Researcher: The target is an archaeal Lrp/AsnC family transcriptional regulator.

Target sequence: MNESITAYVLIKTEVGKTDFVLKDILDIPKVSKGTMVTGDYDIVVEIVSDSVDDILSTVAQEIRQIRDVTETKTLIGTKLPSYSPRGNL

Starting binder: DRVAEFLSRGRYEERVSDNVVVEVERVRLGDSYVLIVRFRGRPSPADSERADEIAREMMRALLEYLASQ

Here is the predicted structure of the unmutated complex.
Amino acid sequence: MNESITAYVLIKTEVGKTDFVLKDILDIPKVSKGTMVTGDYDIVVEIVSDSVDDILSTVAQEIRQIRDVTETKTLIGTKLPSYSPRGNL
Amino acid sequence: DRVAEFLSRGRYEERVSDNVVVEVERVRLGDSYVLIVRFRGRPSPADSERADEIAREMMRALLEYLASQ
């Protein structure tokens, strides 16, 4: 794979714990951005990696292990393996 | 089989314990796919391990299937 994969993780936290969760998230090396948001989720995290396995591992082993995280929803952007004119992968 | 269901329907979900559900879905946006993996609940270590195993299996199968198209 020559391209980086970008994933967004939507995170729900325990009431009153969002600041603490965000601080822990921003210490995770694979996390490129993290911010509080409004709506049904409390934090949005950006992870950039060259493999889907690494993204899933970061969510499972680092983000979800944070005590006050109650739900995660991971959105992984990928291109169709479209047999594009530039290459077959 | 669960991989066949996911590949044909574009989504798969499994309850791994009373309050833990693993959901995997693909959504097409223009020329790209967005792969959605959702975990709800606070699994035990064993439930978490099972849930991660399912998510990885489905993501691997999807990416291989899409690469072969």
């Amino acid at each position: 794979m020559n391209e980086s994969i970008t994933a967004y993780v939507l995170i729900k936290t325990e009431v009153g714990k969002t600041d603490f969760v965000l601080k822990d998230i921003l210490d995770i090396p694979k996390v490129s951005k993290g911010t509080m948001v409004t709506g049904d989720y409390d934090i949005v995290v950006e992870i950039v990696s060259d493999s889907v396995d690494d993204i899933l591992s970061t969510v499972a082993q680092e983000i979800r292990q944070i005590r006050d995280v109650t739900e995660t929803k991971t959105l992984i952007g990928t291109k169709l393996p479209s047999y594009s004119p530039r290459g077959n992968l | 089989d669960r991989v066949a269901e996911f590949l044909s329907r574009g989504r798969y979900e499994e309850r791994v314990s009373d309050n833990v559900v693993v959901e995997v879905e693909r959504v097409r946006l223009g020329d790209s796919y967005v792969l959605i993996v959702r975990f709800r609940g606070r699994p035990s270590p064993a439930d978490s391990e099972r849930a991660d195993e399912i998510a990885r299996e489905m993501m691997r199968a999807l990416l291989e299937y899409l690469a072969s198209q």

Modeller: All structures and binding effects discussed here are computed rather than measured.

Researcher: What does changing the binder's phenylalanine 39 to valine do?

Modeller: The calculation strongly favors it. The starting binder cannot be placed reliably, but now Val39, in its third strand, rests against target Arg64 and forms a backbone hydrogen bond with target Thr72. A smaller, β-branched side chain probably helps the strands pair. This becomes the parent sequence.

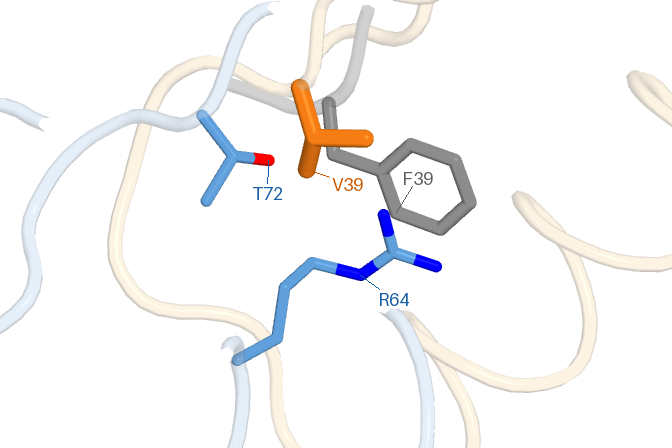
Phenylalanine 39 to valine beside target Arg64 and Thr72, with the old side chain gray, the new orange and target residues blue. Dashes in these pictures mark polar contacts in a single prediction; the description keeps to bonds found in a majority of the models.

Researcher: What about serine 32 to aspartate with aspartate 52 to glycine?

Modeller: That pair comes out far behind in the prediction and is dropped. Binder Ser32 only grazes target Thr78, while Asp52, in the binder's second helix, sits against target Ala60. After the swaps, no dependable binding arrangement emerges. Glycine may loosen the helix, though either swap could be responsible.

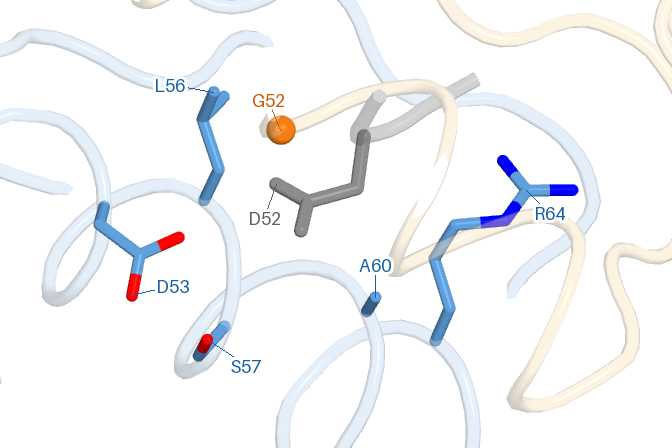
Aspartate 52 to glycine near target Leu56, Ala60 and Arg64.

Researcher: And valine 39 to proline with glycine 41 to glutamine?

Modeller: They are predicted to be very damaging, so the parent sequence stays. Its Val39 and Gly41 pair with the backbone of target Thr72 and Thr70, whereas the variant's placement is uncertain. Proline lacks an amide hydrogen, and glutamine cannot bend as glycine does, so either might disrupt that pairing.

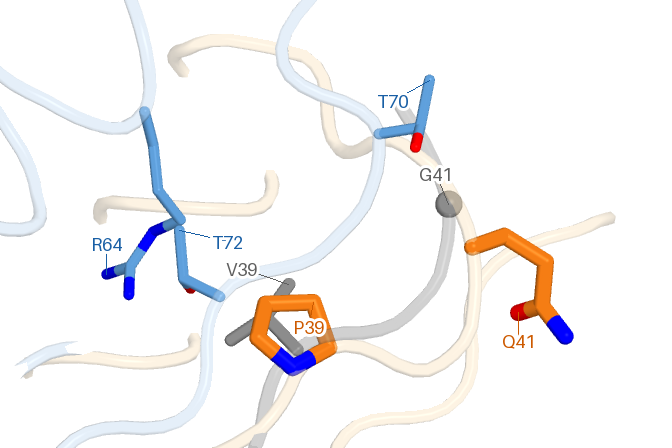
Valine 39 to proline and glycine 41 to glutamine, overlaid on the earlier pose beside target Arg64, Thr70 and Thr72.

Researcher: How do leucine 35 to valine and proline 43 to valine fare?

Modeller: They are predicted to stabilize the complex, and both enter the parent sequence. Binder position 35 keeps its backbone bond to target Ile76, and loop position 43 stays against target Arg64. Binder Met59 gains contact with Ile76, which may improve hydrophobic packing, but neither swap can be credited alone.

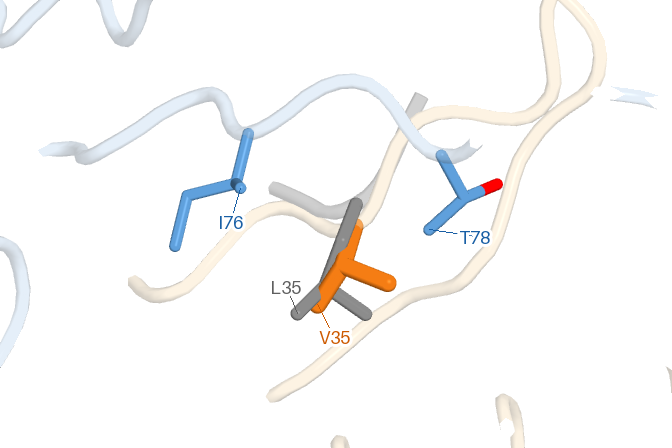
Leucine 35 to valine beside target Ile76 and Thr78.

Researcher: What follows from arginine 42 to glutamate with aspartate 52 to isoleucine?

Modeller: The calculation strongly disfavors them, and neither is kept. Binder Arg42 forms salt bridges with target Glu14 and Asp68, while glutamate finds no lasting contact, plausibly through charge repulsion. Binder Ile52 reaches target Leu56 as well as Ala60, and hydrogen bonds to target Arg64 shift from binder Ser48 to the backbone of Val39 and Gly41.

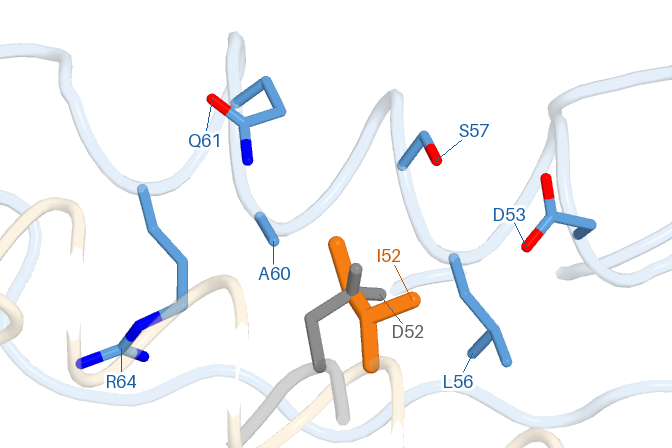
Aspartate 52 to isoleucine near target Leu56, Ala60 and Arg64.

Researcher: What about valine 35 to methionine with arginine 56 to histidine?

Modeller: This trial falls behind the parent sequence in the prediction. On the binder's helix, histidine still hydrogen-bonds to target Asp53, but lacks arginine's salt bridge there and its bond to target Ser57. Binder Met35 keeps the backbone pairing, while Leu63 leaves target Thr78. Either swap might carry the cost.

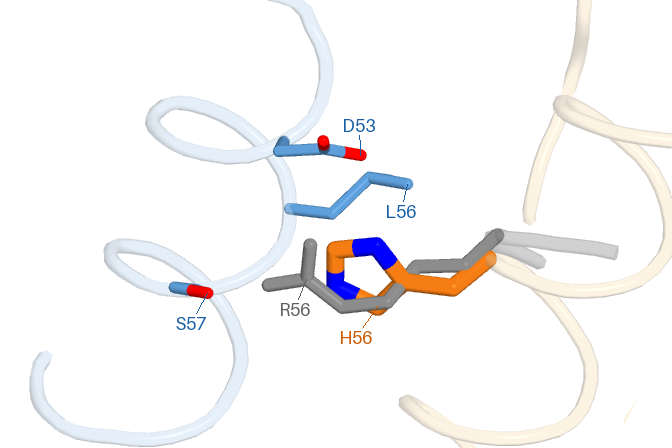
Arginine 56 to histidine beside target Asp53, Leu56 and Ser57.

Researcher: And valine 35 to isoleucine with leucine 66 to phenylalanine?

Modeller: They are predicted to destabilize the complex and are set aside. Binder Leu66 only brushes target Thr78, whereas phenylalanine lies against target Leu80. The backbone bond at binder position 35 survives, but Met59 and Leu63 lose target Ile76 and Thr78, respectively, suggesting a less well seated helix.

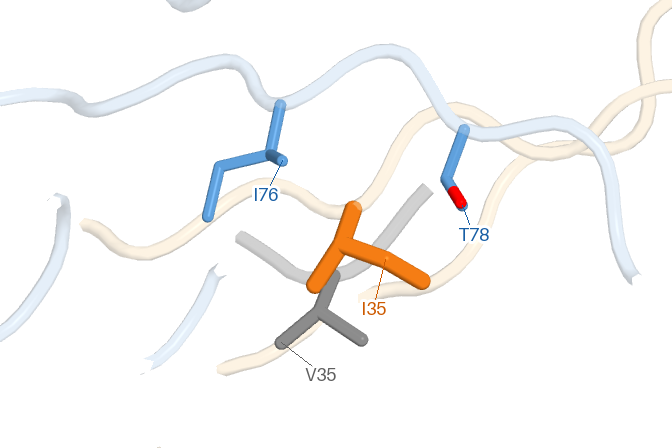
Valine 35 to isoleucine beside target Ile76 and Thr78.

Researcher: How about arginine 40 to histidine with methionine 59 to leucine?

Modeller: The prediction puts them far behind the parent sequence. Binder His40 keeps contact with target Glu71 and adds a hydrogen bond. However, binder Met59 spans target Val52, Ile76 and Thr78, and leucine reaches only Val52. Methionine's long, flexible chain probably suits that patch better, though this trial does not isolate it.

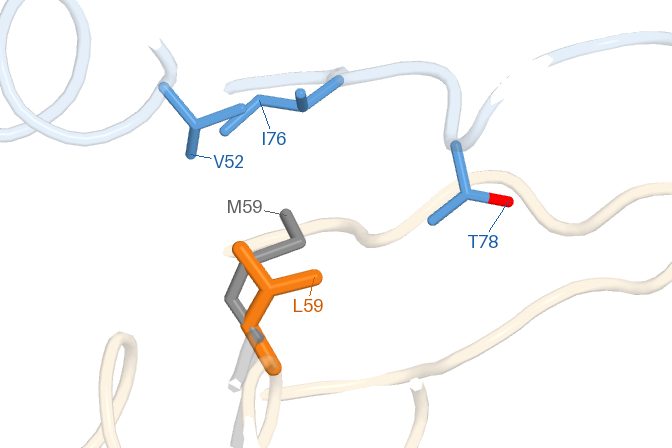
Methionine 59 to leucine beside target Val52, Ile76 and Thr78.

Researcher: What does arginine 56 to glutamine do alone?

Modeller: It is predicted to be tolerated, with about the same result, so the parent sequence keeps arginine. Glutamine preserves the hydrogen bonds to target Ser57 and the Asp53 backbone, plus contact with target Leu56. The salt bridge disappears, suggesting that reach and hydrogen bonding matter more here than charge.

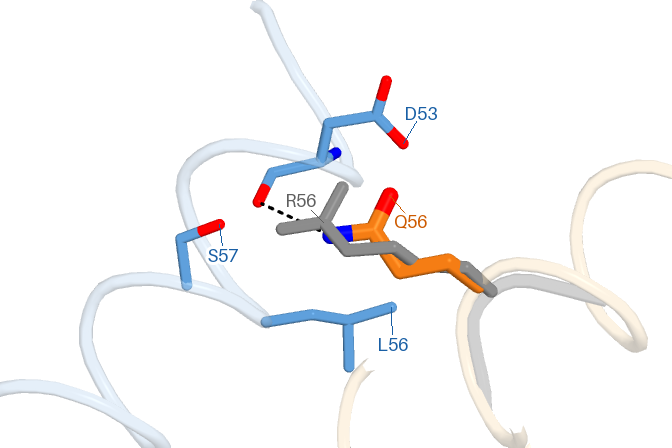
Arginine 56 to glutamine beside target Asp53, Leu56 and Ser57.

Researcher: And valine 35 to alanine with valine 39 to methionine?

Modeller: Together they are strongly disfavored by the calculation and discarded. Both positions keep their contacts, but binder Arg38 and Arg42 lose salt bridges to target Glu71 and Asp68, respectively. Removing two strand-favoring valines may unsettle the neighboring side chains.

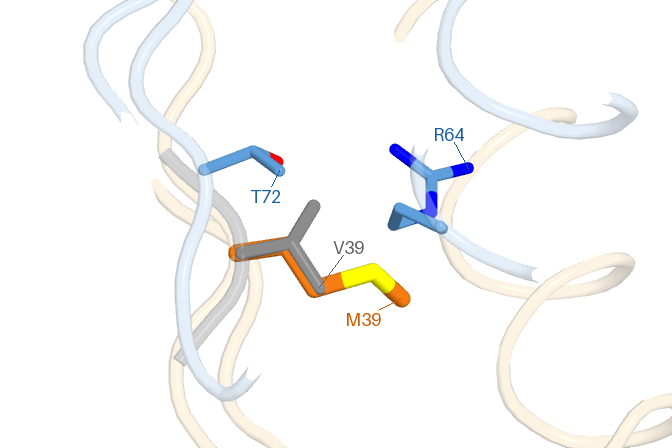
Valine 39 to methionine beside target Arg64 and Thr72.

Researcher: What happens with aspartate 31 to asparagine and valine 39 to threonine?

Modeller: They are predicted to destabilize the complex greatly, so neither stays. Binder position 31 remains peripheral, and Thr39 adds a hydrogen bond to target Thr72. Yet binder Arg38, Arg56 and Met59 lose packing against target Glu71, Leu56 and Ile76. Threonine resembles valine in shape, so its polarity may be the problem, although the other swap could contribute.

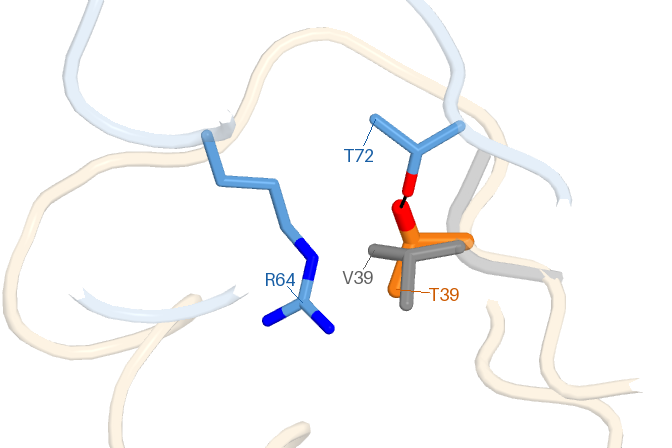
Valine 39 to threonine beside target Arg64 and Thr72.

Researcher: How do valine 35 to threonine and arginine 40 to lysine compare?

Modeller: They come out behind the parent sequence in the prediction. Their contacts with target Ile76 and Glu71 persist. Elsewhere, binder Tyr33 and Ser48 lose hydrogen bonds from their backbones to target Thr78 and Arg64, and binder Met59 loses Ile76, hinting at a shift across the interface.

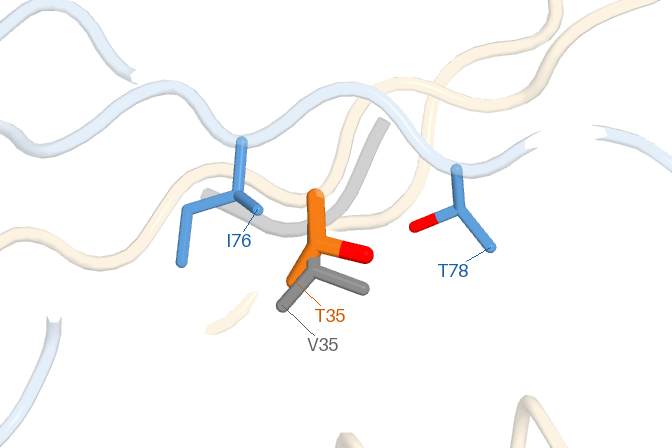
Valine 35 to threonine beside target Ile76 and Thr78.

Researcher: And valine 35 to isoleucine with valine 43 to isoleucine?

Modeller: The pair is predicted to be very damaging and is dropped. Contacts with target Ile76 and Arg64 remain, but the same bonds from binder Tyr33 and Ser48 vanish, as does binder Arg42's salt bridge to target Asp68. The added bulk is small, and the local contacts do not explain so large an effect.

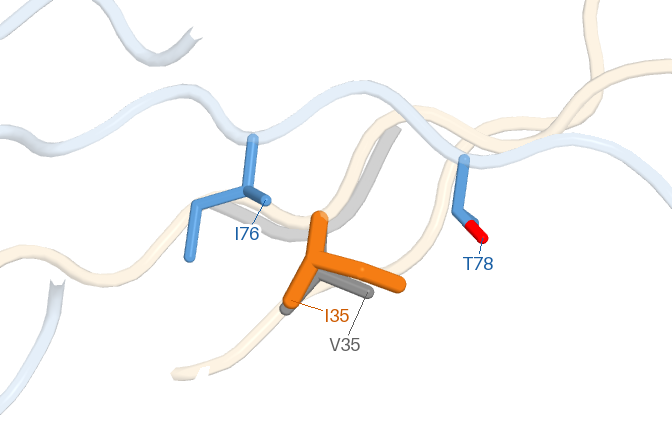
Valine 35 to isoleucine near target Ile76 and Thr78.

Researcher: What about serine 32 to glycine with arginine 38 to histidine?

Modeller: These are predicted to be advantageous, and both join the parent sequence. Binder His38 trades a salt bridge with target Glu71 for a hydrogen bond, still lying against Glu71 and Lys73. Less positive charge beside that lysine may help. Binder Gly32 only skims target Thr78, Lys79 and Leu80, but could ease the turn into the strand.

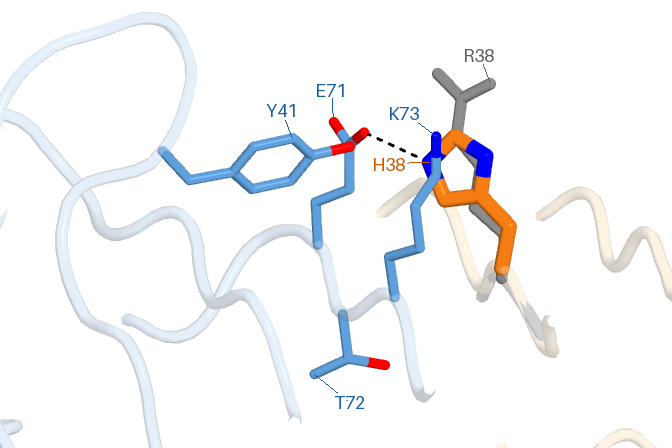
Arginine 38 to histidine beside target Tyr41, Glu71 and Lys73.

Researcher: And valine 35 to leucine with leucine 66 to glutamine?

Modeller: The calculation favors them, making this the parent sequence. Binder Gln66 exchanges contact with target Leu80 for a hydrogen bond to Thr78, while binder Leu62 and Asp31 gain contacts with target Thr78 and Lys79. A polar partner may suit that threonine. Binder position 35 returns to leucine with its backbone bond intact. Since paired trials favor both directions there, its own preference is unresolved.

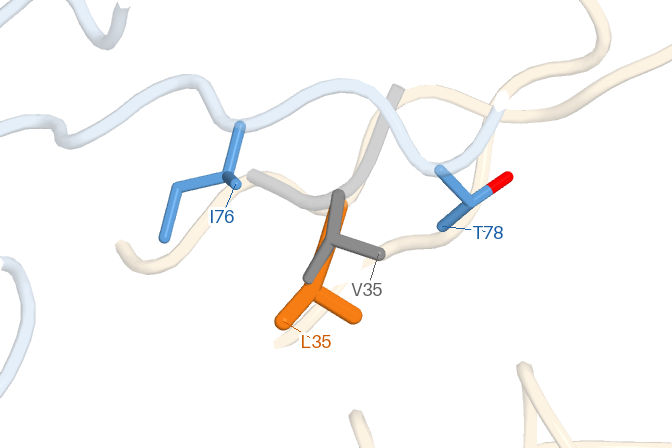
Valine 35 to leucine beside target Ile76 and Thr78.

Researcher: What does histidine 38 to asparagine do?

Modeller: It comes out about level in the prediction, so histidine stays. Asparagine keeps the contacts with target Glu71 and Lys73 and adds a hydrogen bond to the Thr72 backbone, while binder Ile36 meets target Leu75. Either polar side chain seems adequate, and the extra contacts bring no clear predicted gain.

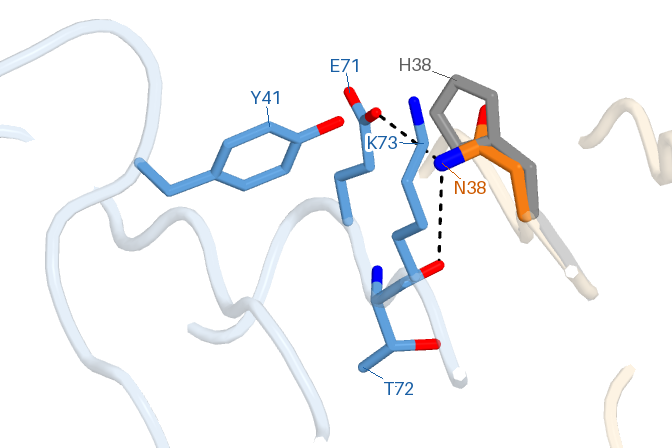
Histidine 38 to asparagine beside target Glu71, Thr72 and Lys73.

Researcher: Which design is best overall?

Modeller: The current parent sequence is far ahead of the start in the prediction, with a confidently modelled interface. It carries serine 32 to glycine, arginine 38 to histidine, phenylalanine 39 to valine, proline 43 to valine and leucine 66 to glutamine.

Final binder: DRVAEFLSRGRYEERVSDNVVVEVERVRLGDGYVLIVHVRGRVSPADSERADEIAREMMRALLEYQASQ

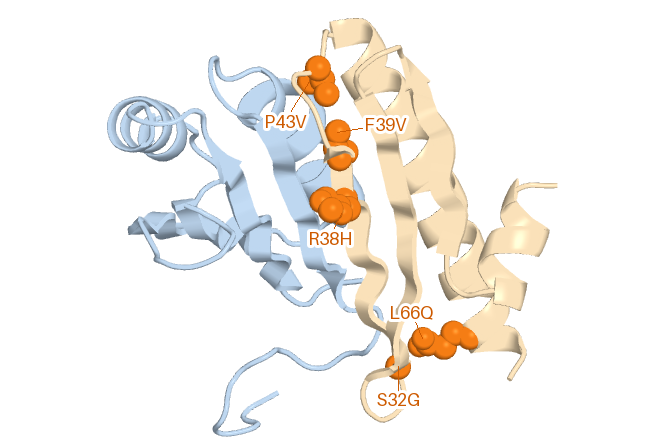
The final complex, with the target pale blue, the binder pale orange and side chains that differ from the start as orange spheres.

Researcher: What does this target want from a binder?

Modeller: The predictions favor backbone pairing between binder positions 33, 35, 37, 39 and 41 and target Thr78, Ile76, Thr74, Thr72 and Thr70. Compact, nonpolar valine at binder position 39 has the clearest support. Nearby, they favor a hydrogen-bonding histidine or asparagine at 38, glycine at 41, arginine at 42 facing target Glu14 and Asp68, and valine at 43 against target Arg64.

On the binder's helix, the favored design has Ser48 bonding to target Arg64, Asp52 against target Ala60, a long polar residue at 56, methionine at 59 reaching target Val52 and Ile76, and glutamine at 66 bonding to target Thr78.

The predictions discourage phenylalanine at binder position 39. With less certainty, because these swaps come in pairs, they also discourage proline, methionine or threonine there, glutamine at 41, an acid at 42, glycine at 52 and leucine at 59.